# Side-chain edits in a minibinder for a Pseudovibrio DUF6950 protein

The target was a DUF6950 domain-containing protein from Pseudovibrio.

Target sequence: MKLEDFTALRGREPFLLGSADCCLVLADWAVACGHPDGAAHLRGTYQTNAEFIAIAEKRGGLVELVGECAGLAGIPETSKRVCGVIGVVGSTHNPLRQWGAIWNGGAWLVRMREGFIPTHAYCLKMWGPVNG

Starting binder: QTLREVYESSSEPQRLLSDIVLDILERELKGEGLKNVKGISAEEIREAIRRFLREQGVDSEEDAEVIFEAYEKHKKNPPEELKRLFV

Here is the predicted structure of the unmutated complex.
Amino acid sequence: MKLEDFTALRGREPFLLGSADCCLVLADWAVACGHPDGAAHLRGTYQTNAEFIAIAEKRGGLVELVGECAGLAGIPETSKRVCGVIGVVGSTHNPLRQWGAIWNGGAWLVRMREGFIPTHAYCLKMWGPVNG
Amino acid sequence: QTLREVYESSSEPQRLLSDIVLDILERELKGEGLKNVKGISAEEIREAIRRFLREQGVDSEEDAEVIFEAYEKHKKNPPEELKRLFV
Repeated sequence: MKLEDFTALRGREPFLLGSADCCLVLADWAVACGHPDGAAHLRGTYQTNAEFIAIAEKRGGLVELVGECAGLAGIPETSKRVCGVIGVVGSTHNPLRQWGAIWNGGAWLVRMREGFIPTHAYCLKMWGPVNG
Repeated sequence: QTLREVYESSSEPQRLLSDIVLDILERELKGEGLKNVKGISAEEIREAIRRFLREQGVDSEEDAEVIFEAYEKHKKNPPEELKRLFV
């Protein structure tokens, strides 16, 4: 599936923690591209930001949590920034201001209530290739 | 939808922009051995923004200008998380 089609389809869904949020959408994108669901064990296990923060903290932070899920999906860490790679982006100083994101070729796309929001936030780590 | 349009439309994208400004300032201040922006010119800030974007694979003067405008806005009225950098 092309990223443009995925973001157009999924950006119209309600934002719901534990089902359609900035982090689980990375696993959804990987699944849409034919990978195993690396986040199956997380789906439906949290309903609030506080619960998600606690899960991420237990796993060593958001970068570590996303990396664990990417590993389960068979998606290696990469330094090649190509369309469709997944990453964790955000503040290098505040772990509460970090998000899962997908690179569209020109910006990181973060799933928020408003849809997929382009940002130039710093990339802390990324995994791919995802499509193709 | 342009970066400018998105960041002018709602509060959460505007907070992302503030996070970018903070990250750029922290990196620039650390590199200069400075604790706040008092000794840094507007042109030096613009160059720091351009360098940050180039490191992210972005060569867009329009997006650099959006970030610089956010810096200027914050210089006048710093959000709480940025106040220490502007004193």

All structures and binding outcomes here were predicted by computation, and none was measured.

## Around the target's His120 loop

The first step, I20T, changed a helix 2 isoleucine that rested against the target's His120 and Ala121. In this variant, the predicted interaction was greatly strengthened, making it the incumbent, the best design so far. Thr20 stayed against His120 and hydrogen-bonded to its backbone, while binder Asp23 gained a salt bridge to target Arg97. A small hydroxyl-bearing side chain probably suited this exposed backbone.

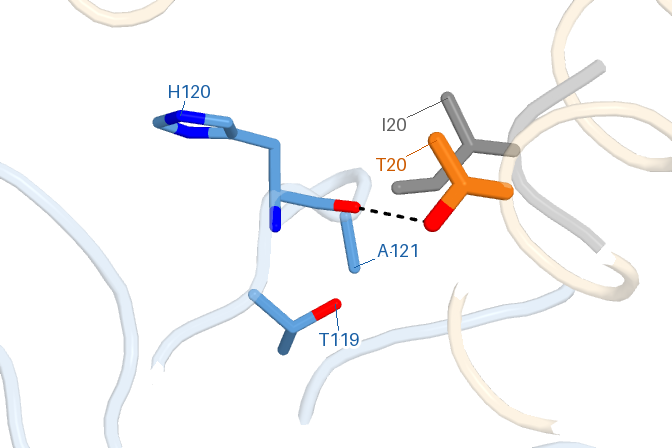
I20T, with the old side chain in gray, the new in orange, and target Thr119, His120 and Ala121 in blue. Each close-up shows one of several predicted models, with close polar atoms joined by dashes; only those that persist from model to model count as bonds in the text.

E26Y and Q56W replaced binder Glu26, salt-bridged to target Arg97, and Gln56, hydrogen-bonded to target Arg81. Engineered into the incumbent, they loosened predicted binding severely. No reliable pose emerged, so lost polar contacts could not be distinguished from crowding by the rings.

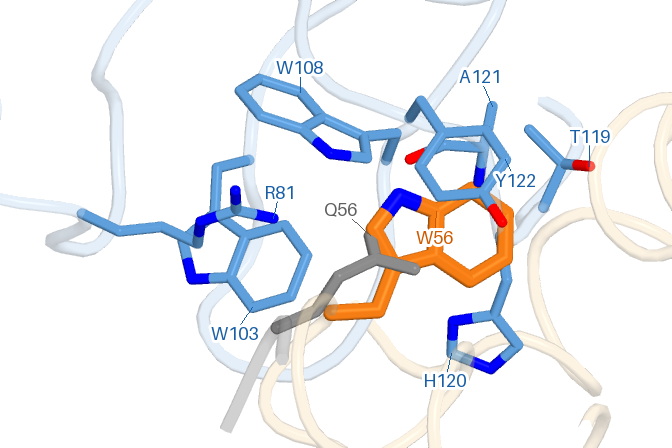
Q56W, laid onto the earlier pose, near target Arg81, His120 and Tyr122.

E26D shortened the same glutamate, while D63A removed a helix 4 hydrogen bond to target His120. Once both were made, the modelled interaction was badly undermined. The binder could not be placed with confidence, and either edit might have been responsible.

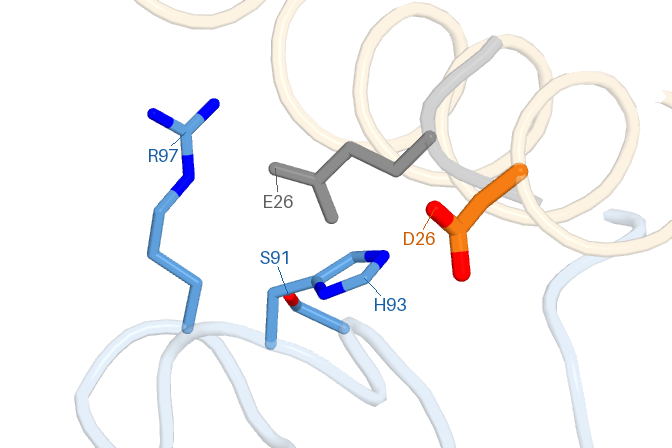
E26D beside target Ser91, His93 and Arg97.

F52W enlarged a helix 3 ring that lay against target His120, Ala121 and Tyr122. It left the design a stronger predicted binder and was carried forward. Trp52 kept the Tyr122 contact and, along with Gln56, hydrogen-bonded to the His120 backbone, while Thr20 lost its bond there. Tryptophan may have helped by combining a broad face with a hydrogen-bond donor.

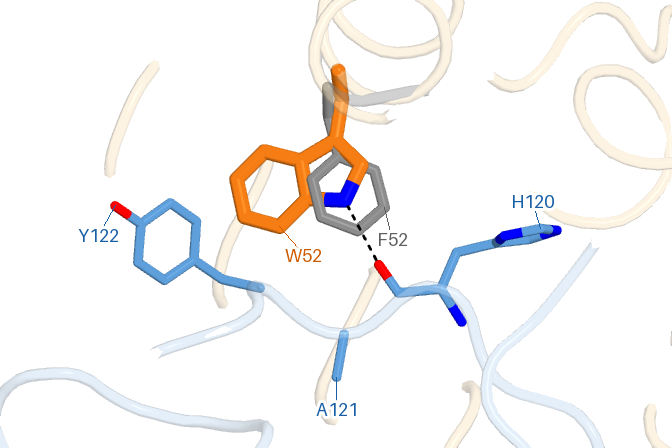
F52W beside target His120, Ala121 and Tyr122.

D23Y and V58Y replaced the binder's Asp23, paired with target Arg97, and Val58, a loop residue touching target His120. As a result, much predicted affinity was lost. Lost charge and excess bulk were both plausible causes, but there was no dependable pose to inspect.

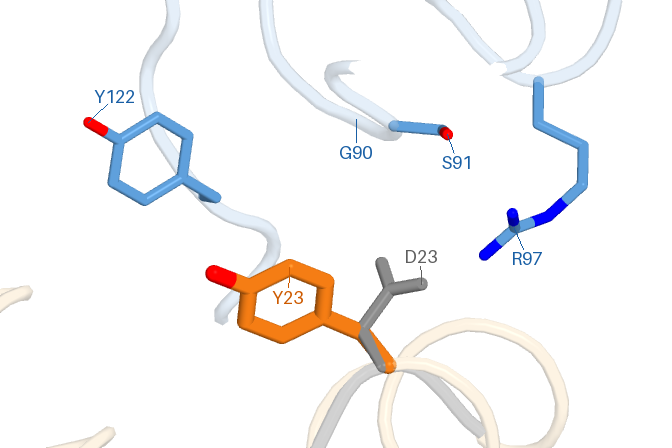
D23Y, laid onto the earlier pose, near target Arg97 and Tyr122.

## The target's Ile117 strand and adjoining loops

P13A changed a proline early in helix 2 that leaned on target Glu114 and Ile117. The variant's computed affinity sank below the incumbent's. Ala13 only grazed those residues, and new hydrogen bonds from binder Ser10 and Glu12 apparently did not compensate in this design.

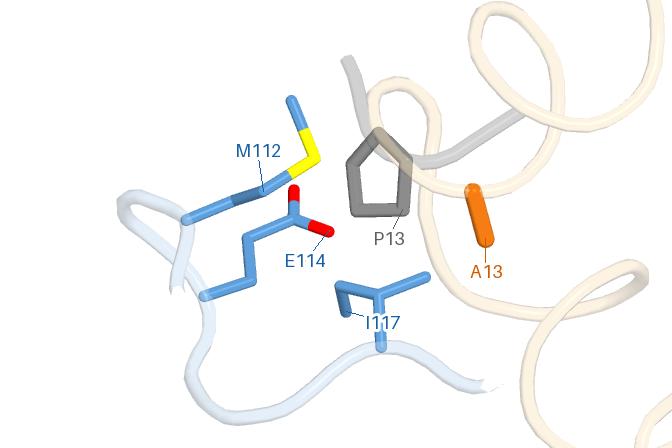
P13A beside target Met112, Glu114 and Ile117.

D23W removed the salt bridge to target Arg97, and Q56D replaced a glutamine bonded to target Arg81 and the His120 backbone. In this variant, the predicted interaction was greatly weakened. No trustworthy pose was available to explain the drop or divide it between the edits.

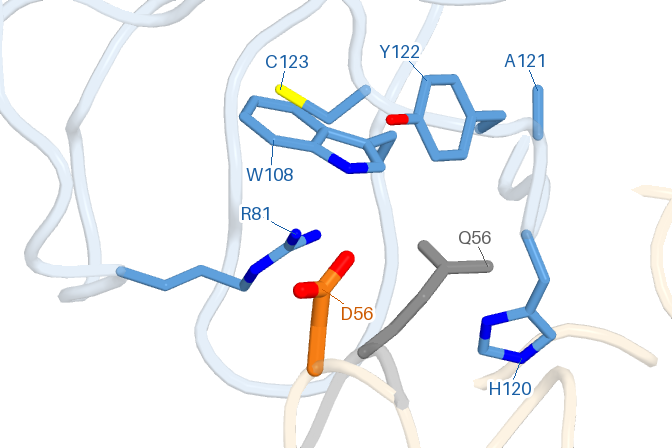
Q56D, laid onto the earlier pose, near target Arg81, His120 and Tyr122.

T20S took a methyl group from Thr20, by now only lightly touching target Thr119, His120 and Ala121. Built into the incumbent, it loosened modelled binding sharply. Ser20 bonded to the His120 backbone, but binder Trp52 and Gln56 lost their bonds there. A hydroxyl alone seemed insufficient, so threonine's branched shape may have helped seat the helix.

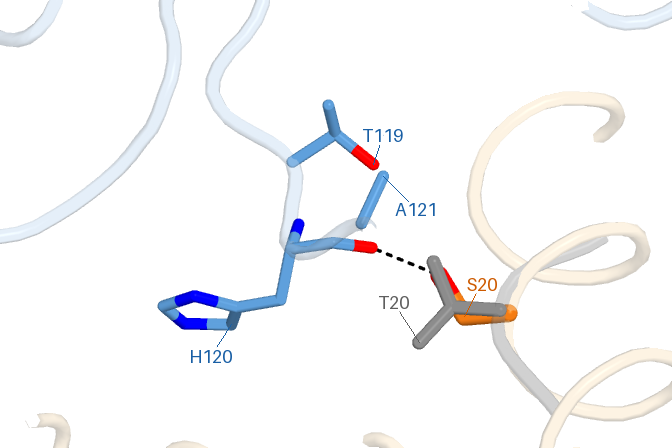
T20S beside target Thr119, His120 and Ala121.

Q1L and I67W altered two fringe residues: Gln1 brushed target Phe116, Ile117 and Pro118, and Ile67 brushed target His120. With both in place, the computed interaction was severely undermined. The pose was uncertain, and those faint original contacts did not explain the loss.

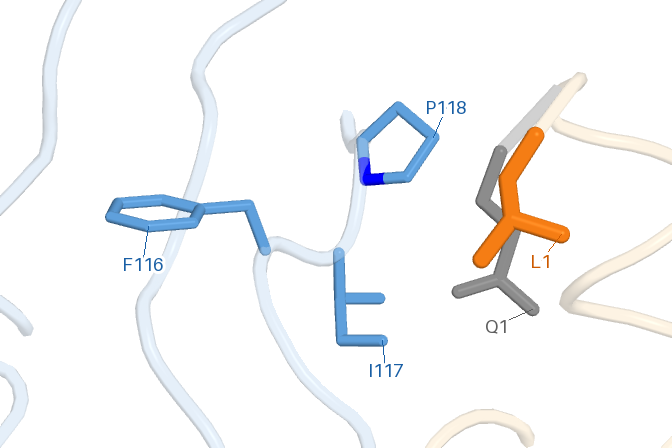
Q1L beside target Phe116, Ile117 and Pro118.

P13A returned with Q56P, changing the proline against target Glu114 and Ile117 and the glutamine bonded to target Arg81 and His120. The pair left a weaker predicted binder. Ala13 skimmed Ile117 and Pro56 made no lasting contact, although binder Glu55 picked up Arg81. Proline might also have strained helix 3, but P13A alone had already been unfavorable.

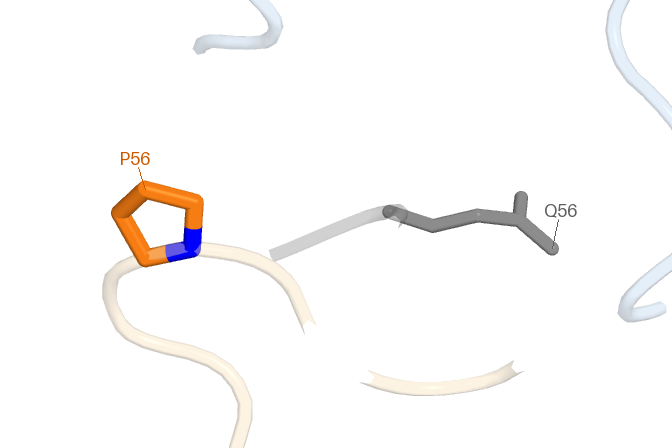
Q56P, with the old binder laid onto the new pose and no target residue close enough to draw.

V6I added one carbon to a helix 1 valine nestled against target Ile117 and Pro118. As a result, a great deal of expected affinity was lost. Ile6 kept only Ile117, which binder Leu16 no longer pressed against, suggesting that even a little extra bulk disturbed the shared packing.

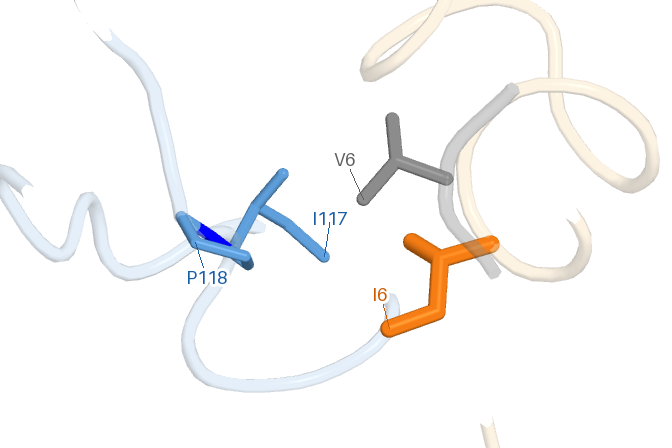
V6I beside target Ile117 and Pro118.

## The binder's helix 2 and its neighbors

D19Y replaced an aspartate that lay on target Arg97 and Trp99 and salt-bridged the arginine, while E32R changed a residue with no stable target contact. Predicted affinity rose above the incumbent's, and both edits were kept. Tyr19 covered the same two residues, and Thr20 regained its bond to the target's His120 backbone as Trp52 and Gln56 lost theirs. Aromatic rings pack well with arginine and tryptophan, a plausible explanation, though neither edit was tested alone.

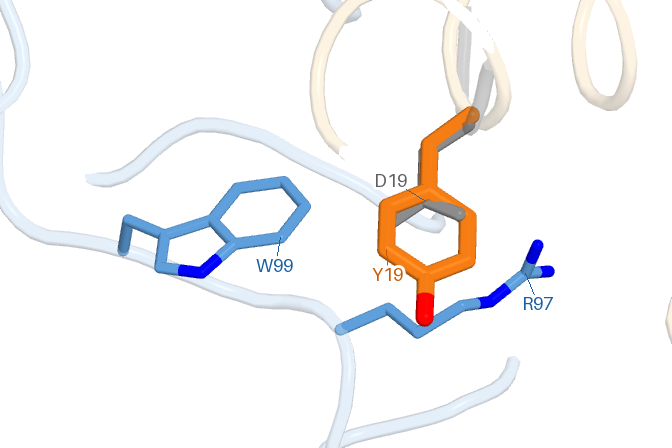
D19Y beside target Arg97 and Trp99.

V6W and T20H enlarged the valine on target Ile117 and Pro118 and the threonine bonded to target His120. In this variant, the modelled interaction was much weakened. Yet both new residues kept those contacts, and Trp6 also reached target Glu114. Binder Asp23 and Trp52 lost interactions with target Tyr122, hinting that the added bulk shifted the fit.

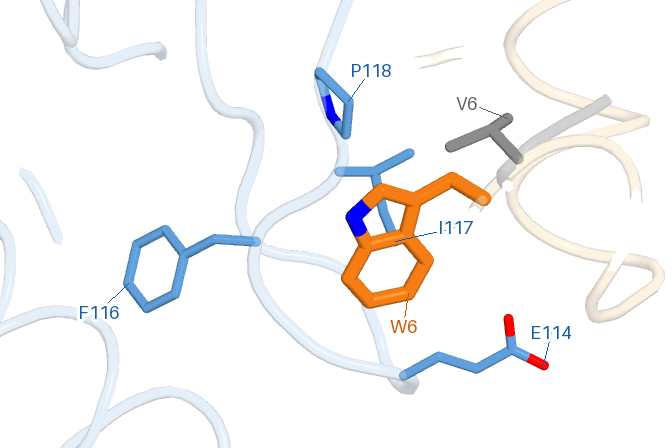
V6W beside target Glu114, Ile117 and Pro118.

E26D then came alone, with Glu26 now just skirting target His93 and Arg97. Introduced into the incumbent, it roughly preserved predicted binding but was not adopted. Asp26 made no persistent contact. This pointed toward D63A as the cause of their earlier joint loss, although the surrounding design had since changed.

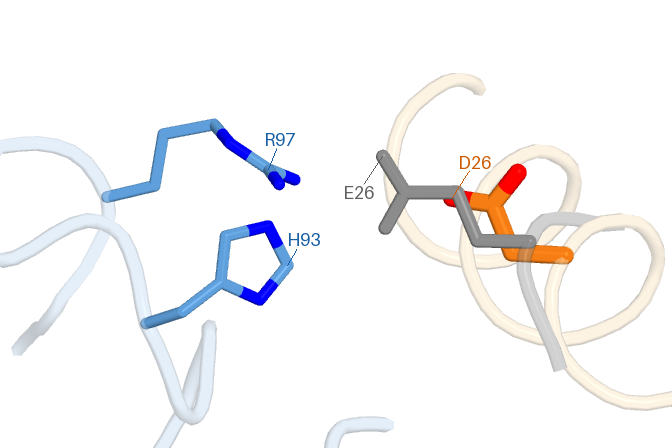
E26D beside target His93 and Arg97.

S11F, at a serine without a regular target partner, was paired with E26D at that same marginal glutamate. Once both were made, the computed interaction was about the same, and the incumbent stayed. Neither new side chain settled on the target, which probably explained the indifference.

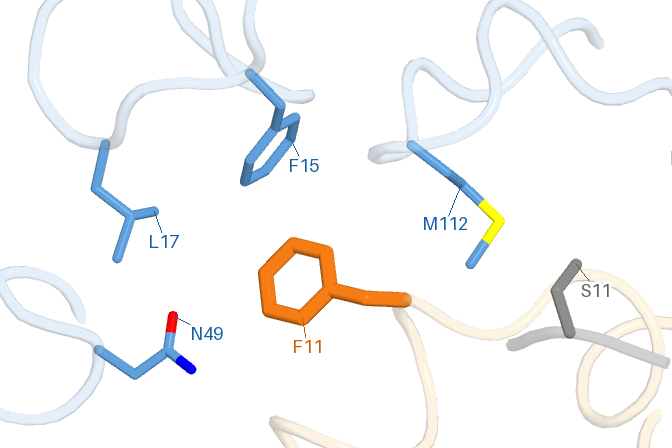
S11F, with the old binder laid onto the new pose, and target Phe15, Leu17, Asn49 and Met112.

Q1Y and D23L changed Gln1, at the edge of target Ile117 and Pro118, and Asp23, now resting on target Tyr122. They left a far weaker predicted binder. Tyr1 lay against target Glu114 and Ile117, Leu23 moved to target Ala121, and binder Trp52 lost its hydrogen bond to Tyr122. The new packing seemingly could not offset that rearrangement.

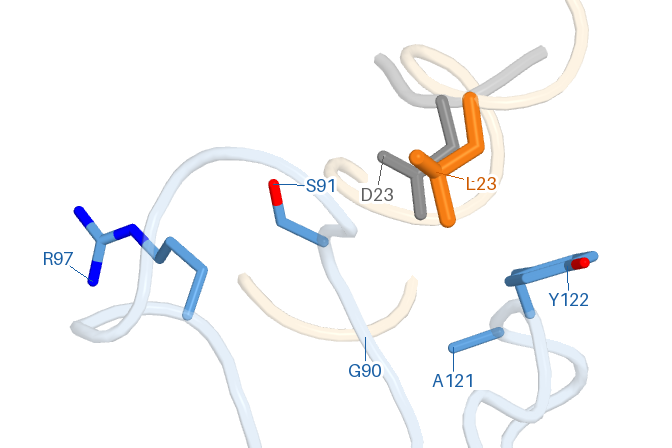
D23L beside target Arg97, Ala121 and Tyr122.

D23K alone reversed the charge of the aspartate beside target Tyr122. As a result, predicted affinity fell steeply. Lys23 still touched Tyr122, but binder Trp52 lost contacts along that loop. Nearby target Arg97, the aspartate's partner in earlier poses, probably favored an acid here, consistent with the losses in variants carrying tyrosine, tryptophan or leucine.

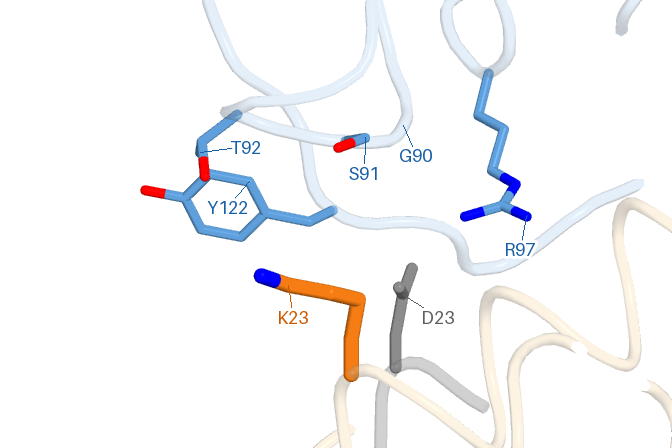
D23K beside target Ser91, Arg97 and Tyr122.

P13A and L22Y replaced the proline against target Glu114 and Ile117 and a leucine that scarcely reached target Arg97. The variant's expected affinity climbed above the incumbent's, and it took over. Both new residues touched the target only lightly, but binder Ser11 and Glu12 gained hydrogen bonds to target Glu114 and the Arg113 backbone, respectively. The start of helix 2 may have resettled. Since P13A had hurt an earlier design, the gain seemed to depend on Tyr22 or the intervening edits.

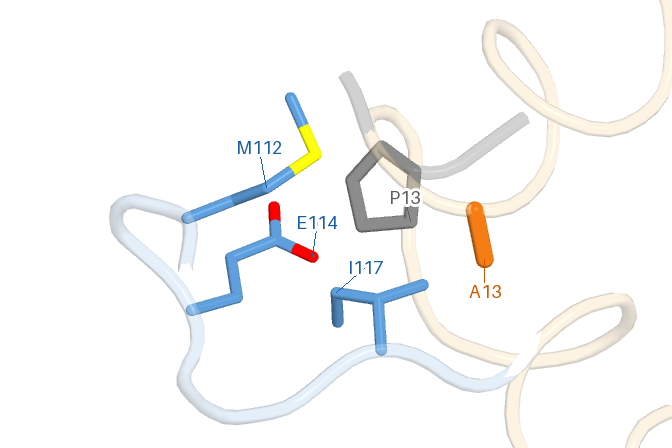
P13A beside target Met112, Glu114 and Ile117.

## The whole interface

The best design carried P13A, D19Y, I20T, L22Y, E32R and F52W. It had a confidently modelled interface and was predicted to bind far better than the start.

Final binder: QTLREVYESSSEAQRLLSYTVYDILERELKGRGLKNVKGISAEEIREAIRRWLREQGVDSEEDAEVIFEAYEKHKKNPPEELKRLFV

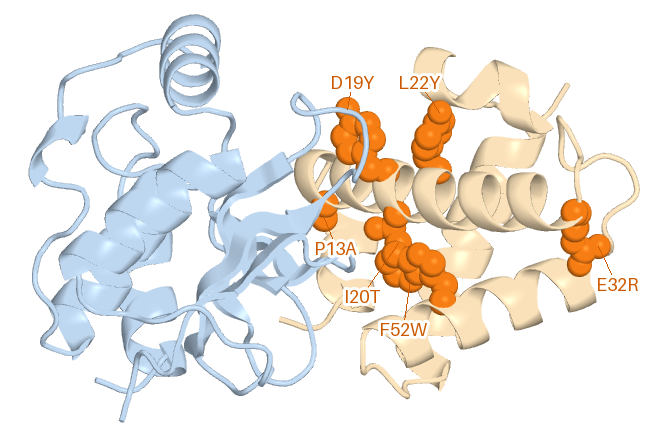
The final complex, with the target in pale blue, the binder in pale orange and side chains differing from the start as orange spheres.

The predictions favored a binder that surrounded the target's His120 loop. That meant threonine at position 20 to meet its backbone, tryptophan at 52 to span His120 through Tyr122, nonpolar Leu53 and Val58 against the histidine, and Asp63 hydrogen-bonded to it. Near target Arg97, they favored aspartate at binder position 23 and probably an aromatic ring at 19. Along the target's Ile117 strand, compact Val6 was preferred, while binder Leu16, never edited, covered a hydrophobic patch including Trp99, Val110 and Met112.

The predictions argued against enlarging binder Val6, trimming Thr20 to serine or giving up the acid at 23. Variants replacing Gln56, Val58 or Asp63 also fared poorly, though always alongside another edit. Binder positions 11 and 26 tolerated phenylalanine and aspartate, respectively, while alanine at 13 was favored only in combination with other changes.